The lactose/cellobiose PTS transporter subunit IIA from Lactobacillales posed a problem of mixed chemistry. Its largely helical binding site set nonpolar side chains among charged and polar ones, so an antibody Fv had to cover the former without leaving the latter buried and unpaired.

Target sequence: MGEKVNEEQEKLNRDDLNEISMQVILHAGNAREQLLNILDKLADPVFDQATIEADFNKAKKELNEAHSKQTAMIQKEAEGEFIPYSVLFVHSQDTLMTIQSELLMTEKMIKIVRSLRNG

Starting Fv: VH: QVQLVQSGAEVKKPGASVKVSCKASGYTSTYFVMNWMRQAPGQGLEWMGWILSYFGGTTYADKFQGRVTFTLDTSISTAYMELSRLRSDDTAVYYCARIEGGEDGVGLHYWGQGTLVTVSS VL: DVVMTQSPLSLPVTLGQPASISCRSSQSLFNSLLGNLLHWYLQKPGQSPQLLIYLASNRASGVPDRFSGSGSGTDFTLKISRVEAEDVGVYYCMQDKRTPYTFGQGTKLEIK

Predicted complex (target, then binder):
Amino acid sequence: MGEKVNEEQEKLNRDDLNEISMQVILHAGNAREQLLNILDKLADPVFDQATIEADFNKAKKELNEAHSKQTAMIQKEAEGEFIPYSVLFVHSQDTLMTIQSELLMTEKMIKIVRSLRNG
Amino acid sequence: QVQLVQSGAEVKKPGASVKVSCKASGYTSTYFVMNWMRQAPGQGLEWMGWILSYFGGTTYADKFQGRVTFTLDTSISTAYMELSRLRSDDTAVYYCARIEGGEDGVGLHYWGQGTLVTVSS
Amino acid sequence: DVVMTQSPLSLPVTLGQPASISCRSSQSLFNSLLGNLLHWYLQKPGQSPQLLIYLASNRASGVPDRFSGSGSGTDFTLKISRVEAEDVGVYYCMQDKRTPYTFGQGTKLEIK
Repeated sequence: MGEKVNEEQEKLNRDDLNEISMQVILHAGNAREQLLNILDKLADPVFDQATIEADFNKAKKELNEAHSKQTAMIQKEAEGEFIPYSVLFVHSQDTLMTIQSELLMTEKMIKIVRSLRNG
Repeated sequence: QVQLVQSGAEVKKPGASVKVSCKASGYTSTYFVMNWMRQAPGQGLEWMGWILSYFGGTTYADKFQGRVTFTLDTSISTAYMELSRLRSDDTAVYYCARIEGGEDGVGLHYWGQGTLVTVSS
Repeated sequence: DVVMTQSPLSLPVTLGQPASISCRSSQSLFNSLLGNLLHWYLQKPGQSPQLLIYLASNRASGVPDRFSGSGSGTDFTLKISRVEAEDVGVYYCMQDKRTPYTFGQGTKLEIK
């Protein structure tokens, strides 16, 4: 009985996905808050380029943590594991991809603002 | 980092309600999971549920379903737990606790100081 | 519900001696992406619980290296290599793999 339970420990259920989803949301959210702070700093007539770069790297690190969990789930499904449906998990993926787009846009805005002020 | 400060002790009669507040200070992410626990005198810890800030989604332990409500007021960084139809066995210290993001990941790293709720006739 | 069983429930220890606390769950706590969803807390007299070990084996920030956690699946152990006076309190294991989240009964560590 215990060995059967241990052999099935890698089967994911909805609670398992919800725990993973919470971690995705927490990391992606940390990244978004850093990106919003960067955008606020870019609106200031004078900004510190080194500080902007450091803040951007922090946001990228947080988003990479969220992506590692998404990648792992994609790999499990590709290997044939059944992934049960969870509305929270689906929404965590939407949150992650939305904030990934915000990361790209913030990177471009940093470059645009730098060019316009130097320019 | 995060400091959680709870409202003060309360004395209630059976059948009343109580609302405990939990205010966060320091770094205040808008993405967190606030958990609520209680501890009856001389007893162990009991989980009551959590609230996810992102959507206000809640999960309540079945034991409390229908009697407990978690809410957030993000404008003042405060979480609330309201427990209704109080009985004497609801006498306990109530704790808020929050998951720390980043490297520590998943444990309940930050705990409030506790709020004693005494239910007596 | 996942039942968490701690042993022993009372643990008198001589200062400087090792201590060991067992926690057993009624179901596996393994999550294939997050690891073993088992955490250890210490509640010192008159205080709130504080996190010691998360995911079975990781020390929380600021926790002395005399504390270590081990185990997987259903069997977990917290060890203190040399007990100090400030280690007095009640130790709880906790699982957050399945709702409702559940705690062990607690192990009261006292200096004897």

All structures were modelled, and all binding effects were predicted from those models rather than measured. Numbering is sequential along each chain. Antibody residues are marked VH or VL, and unmarked residues belong to the target. Each variant was made from, and compared with, the reference: the best design up to that point.

## Variant 1: VL 31

VL N31->Y left predicted binding about the same. The asparagine, in CDR-L1, had only grazed D16 and I20, whereas tyrosine lay against both and hydrogen-bonded to the D16 backbone. VL T99 gained a hydrogen bond to D15, but VL R98 lost one to N13 and VL L33 lost contact with M73. Gains and losses may have cancelled, and the starting design remained the reference.

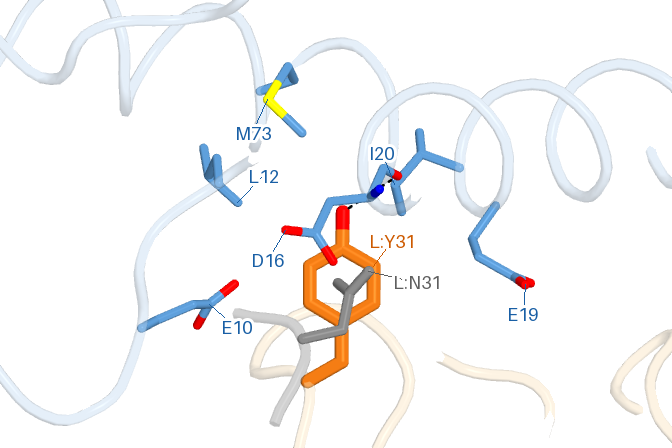
VL N31->Y near D16 and I20, with the old side chain gray, the new one orange and target residues blue. Here and below, any dashes link polar atoms that lie close in one sampled model; only those that persist from model to model count as bonds in the text.

## Variant 2: VH 54

VH Y54->D was predicted to improve binding. The CDR-H2 tyrosine had made only marginal contact with T95. Aspartate fitted against I25 and H91 and hydrogen-bonded to the histidine, suggesting that a short hydrogen-bond acceptor suited this spot better than a large ring. The substitution was carried forward.

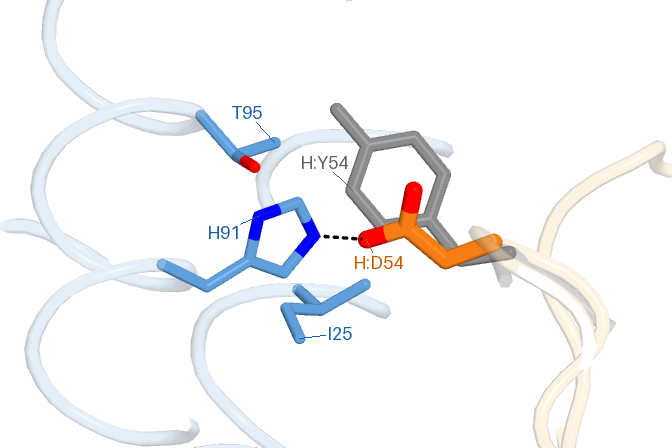
VH Y54->D with target residues I25, H91 and T95.

## Variant 3: VH 54, VL 32 and VL 34

The combination of VH D54->R, VL S32->G and VL L34->T came out far behind in the prediction. Arginine gave up the contacts with I25 and H91 and placed a positive charge near R32. Glycine removed faint contacts with L12 and K76. Threonine hydrogen-bonded to E19 and Q23 but lost the leucine's contacts with I20 and K69. Charge repulsion and reduced nonpolar burial were both plausible causes, though their shares could not be separated. None of the substitutions was kept.

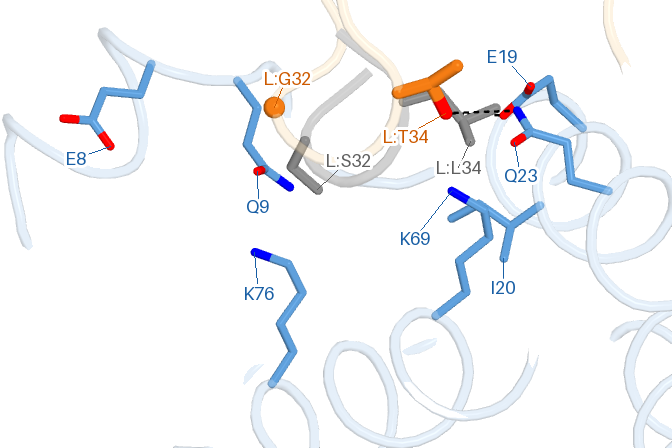
VL L34->T and VL S32->G with target residues including E19, I20, Q23, K69 and K76.

## Variant 4: VH 27 and VL 33

Pairing VH Y27->W with VL L33->I made no clear difference in silico. Tryptophan found no stable partner where tyrosine had brushed E33, and VH T30 lost a hydrogen bond to that glutamate. Isoleucine met the same residues as leucine had (I20, K69, A72, M73 and K76), so this patch appeared to tolerate different branching. The reference stood.

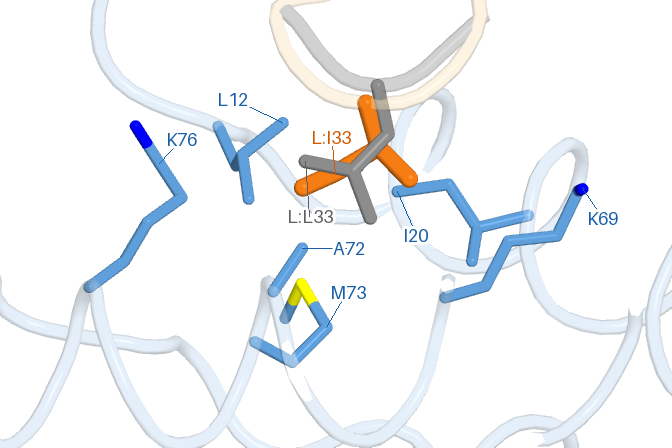
VL L33->I among target residues I20, K69, A72, M73 and K76.

## Variant 5: VH 102

The calculation was indifferent to VH G102->T. The CDR-H3 glycine had lain at the fringe of H27, N30 and E62, and threonine merely skimmed H27. The added side chain apparently found little to do, and it was not retained.

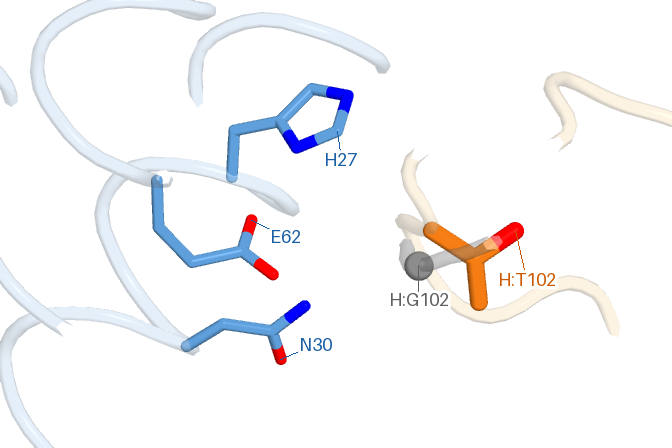
VH G102->T with target residues H27, N30 and E62.

## Variant 6: VL 28, VL 30 and VL 97

Together, VL S28->G, VL F30->W and VL K97->D were predicted to impair binding. Glycine lost the serine's hydrogen bond to E10, while tryptophan stayed as peripheral as phenylalanine had been. The CDR-L3 lysine had formed salt bridges with E10 and D16, and aspartate replaced them with a negative charge beside D16. This reversal against an acidic patch was a likely cause, although it was not tested alone. The variant was set aside.

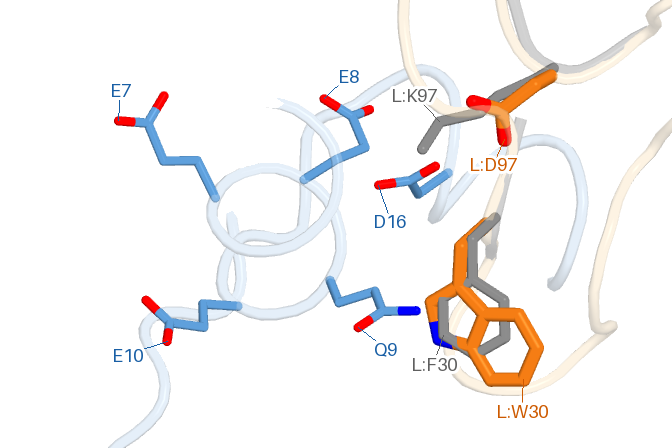
VL K97->D and VL F30->W with target residues E7, E8, Q9, E10 and D16.

## Variant 7: VH 31

VH Y31->L came out level with the reference in the prediction. Leucine preserved this CDR-H1 position's contacts with I25 and G29 but could not hydrogen-bond to R32. Nearby contacts shifted both ways: VH S29 gained a hydrogen bond to the G29 backbone, for example, while VH T30 lost one to E33. The bond to R32 thus seemed dispensable, but with no net gain, tyrosine stayed.

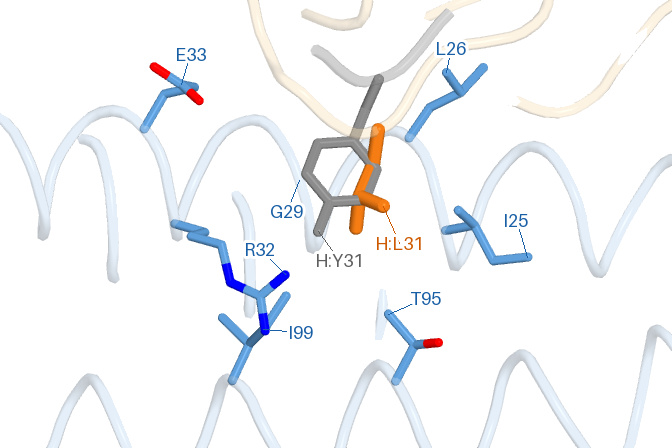
VH Y31->L with target residues including I25, G29, R32 and E33.

## Variant 8: VH 52 and VH 106

VH L52->I with VH V106->A was neither favored nor disfavored by the calculation. Isoleucine sat more firmly against I25 than leucine had, whereas alanine surrendered most of the valine's contact with Q23. VL K97 also lost its salt bridge to E10. These small changes may have offset one another, and neither substitution was adopted.

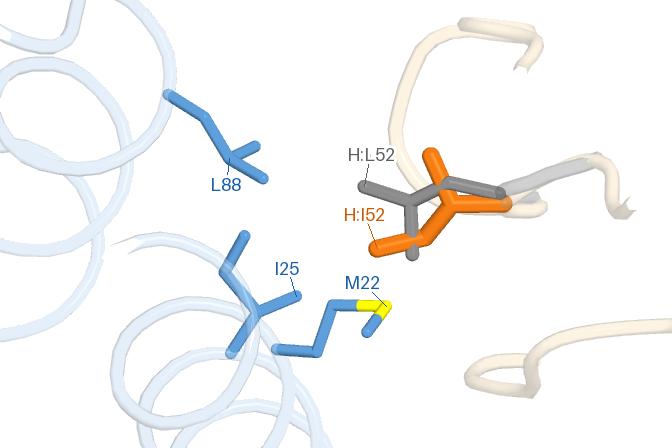
VH L52->I with target residues M22, I25 and L88.

## Variant 9: VH 27, VL 34 and VL 101

A variant carrying VH Y27->R, VL L34->I and VL Y101->R underperformed in silico. VH R27 made no lasting contact, though the tyrosine there had made little. VL I34 kept the leucine's contacts with E19 and I20 but no longer reached Q23 or K69. VL R101 formed a salt bridge with E19 in place of the tyrosine's hydrogen bond and packing. The new ion pair may not have repaid the loss of close fit, and the reference was unchanged.

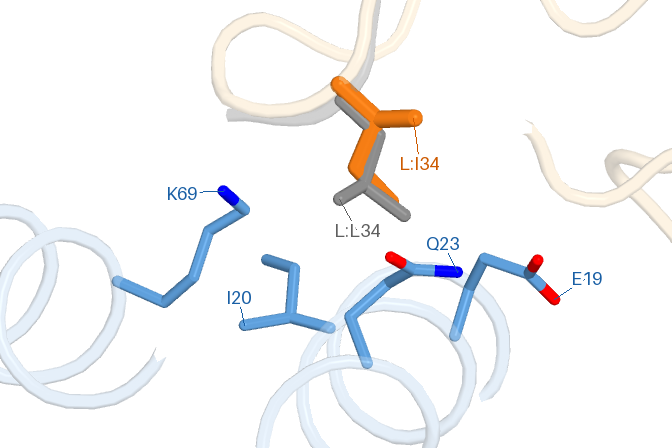
VL L34->I with target residues E19, I20, Q23 and K69.

## Variant 10: VH 55 and VL 33

With VH F55->I and VL L33->V, the design outperformed the reference in silico. Isoleucine kept the phenylalanine's contact with H91 but not with L88, and valine met the same residues as leucine. The contacts did not explain the improvement, nor could either substitution be credited alone. Both passed into the new reference.

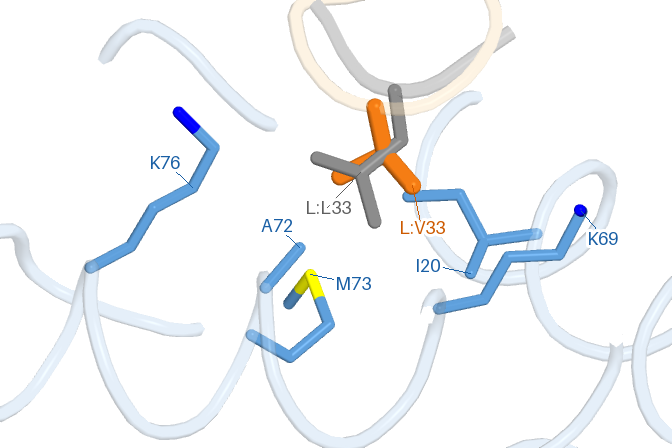
VL L33->V among target residues I20, K69, A72, M73 and K76.

## Variant 11: VH 57, VH 99 and VH 101

The calculation favored the combination of VH G57->L, VH I99->L and VH G101->A. In CDR-H2, VH L57 reached L88 from a position that had lacked a stable contact. In CDR-H3, glancing contacts became firmer: VH L99 settled against L26, while VH A101 met L26 and H27 and hydrogen-bonded to N30 through its backbone. VH Y31 also gained contact with L26, although VL V33 lost K76. Fuller burial of the two target leucines probably helped, and all three substitutions were carried forward as a group.

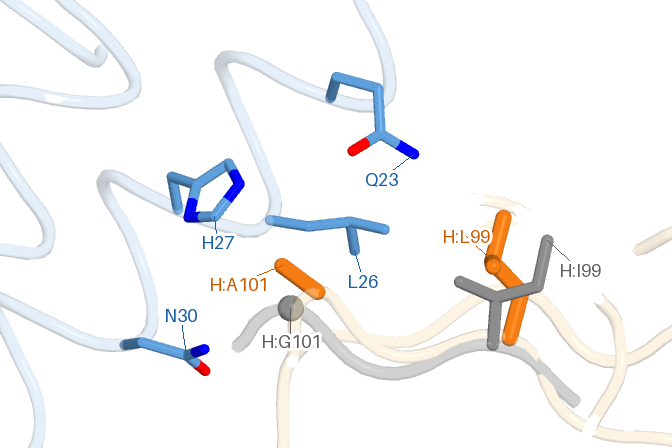
VH G101->A and VH I99->L with target residues Q23, L26, H27 and N30.

## Variant 12: VL 30 and VL 99

Predicted binding hardly moved with VL F30->L and VL T99->S. Leucine lost only the phenylalanine's tenuous contacts with E7 and E10. Serine preserved the hydrogen bond to D15, as expected for a bond made by the antibody backbone. The reference was retained.

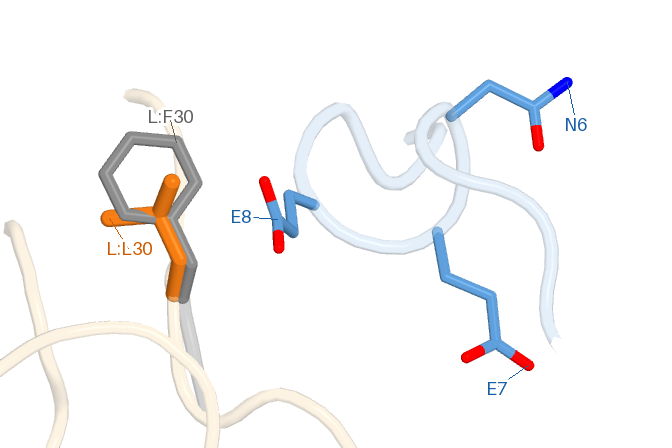
VL F30->L with target residues N6, E7 and E8.

## Variant 13: VH 31 and VL 32

VH Y31->K together with VL S32->N was disfavored by the calculation. Lysine lay against I25, G29 and T95, but put a positive charge near R32, to which tyrosine had hydrogen-bonded. Asparagine traded the serine's hydrogen bond to K76 for one to E81 and rested against L12 and K76. Since leucine at VH 31 had earlier lost the R32 bond without penalty, repulsion seemed a better explanation than the missing bond, although the VL substitution could also have contributed. Both were discarded.

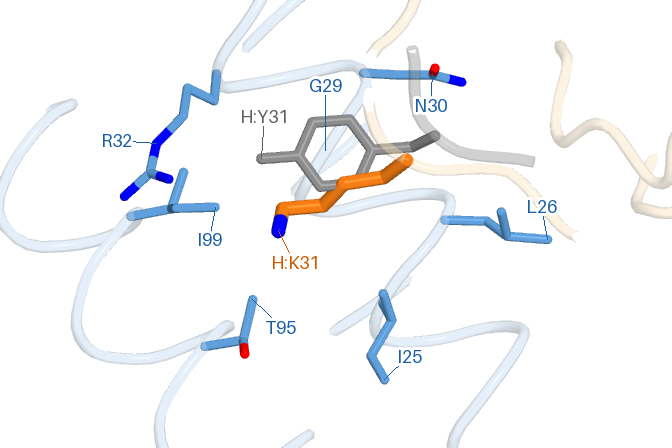
VH Y31->K with target residues including I25, L26, G29, R32 and T95.

## Variant 14: VH 32 and VL 30

Combining VH F32->Y with VL F30->L gave an essentially unchanged prediction. Either ring at VH 32 only grazed L26, and VL L30 again lost the faint contacts with E7 and E10. Both positions appeared peripheral to the interface, and neither substitution was kept.

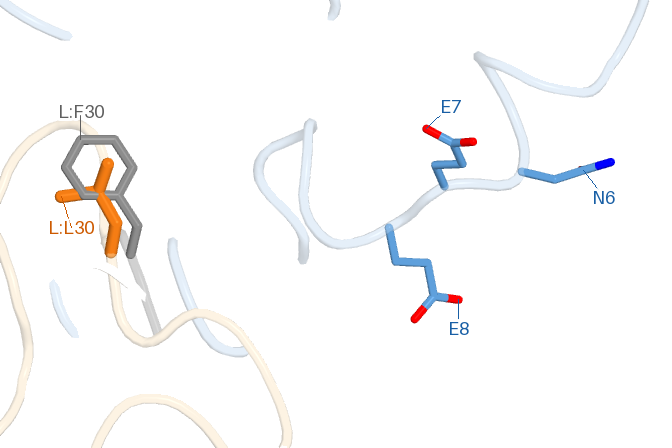
VL F30->L shown beside target residues N6, E7 and E8.

## Variant 15: VH 52

VH L52->Y came out behind in the prediction. Tyrosine made firmer contact with I25 than leucine had, but its CDR-H2 neighbors lost partners: VH D54 parted from I25, VH I55 from H91 and VH L57 from L88. Isoleucine had been tolerated here in an earlier background, so the larger ring probably crowded the loop. Leucine was retained.

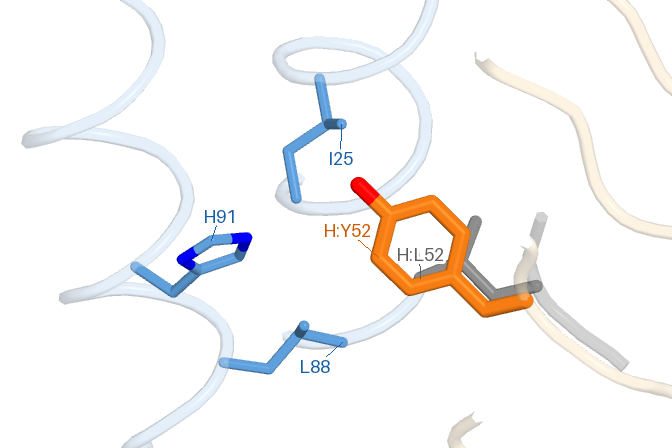
VH L52->Y with target residues I25, L88 and H91.

## The resulting design

Variant 11 was the best overall and came out far ahead of the start in the prediction, with a confidently modelled interface. It carried VH Y54->D, VH F55->I, VH G57->L, VH I99->L, VH G101->A and VL L33->V.

Final sequence: VH: QVQLVQSGAEVKKPGASVKVSCKASGYTSTYFVMNWMRQAPGQGLEWMGWILSDIGLTTYADKFQGRVTFTLDTSISTAYMELSRLRSDDTAVYYCARLEAGEDGVGLHYWGQGTLVTVSS VL: DVVMTQSPLSLPVTLGQPASISCRSSQSLFNSVLGNLLHWYLQKPGQSPQLLIYLASNRASGVPDRFSGSGSGTDFTLKISRVEAEDVGVYYCMQDKRTPYTFGQGTKLEIK

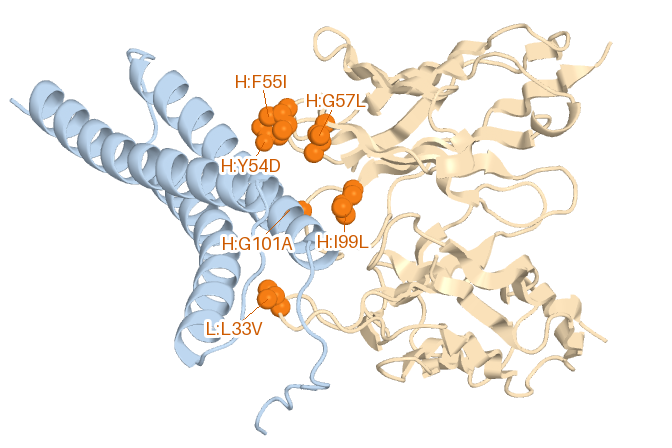
The whole final complex, with the target pale blue, the antibody pale orange and side chains that differ from the start as orange spheres.

## What the target asked of a binder

The predictions favored close nonpolar coverage of M22, I25, L26 and L88 by VH. VH V33 and VH W50, which were never varied, covered M22. Aliphatic side chains at VH 55, VH 57, VH 99 and VH 101, favored in combinations, met H91, L88 and L26. The clearest single preference was for aspartate at VH 54, a short hydrogen-bond acceptor beside H91. At the polar rim, VH S29 and VH T30 hydrogen-bonded to E33, and VH 31 accepted tyrosine or leucine.

In VL, the favored design placed a compact aliphatic residue at VL 33 and leucine at VL 34 against I20 and K69. Positive charges at VL 97 and VL 98 paired with D16, and VL Y101 both covered and hydrogen-bonded to E19.

The predictions argued against a bulky ring at VH 52. Less directly, because these came with other substitutions, they also argued against replacing VL L34 or VL Y101, against negative charge at VL 97 near D16, and against positive charge at VH 31 or VH 54 near R32.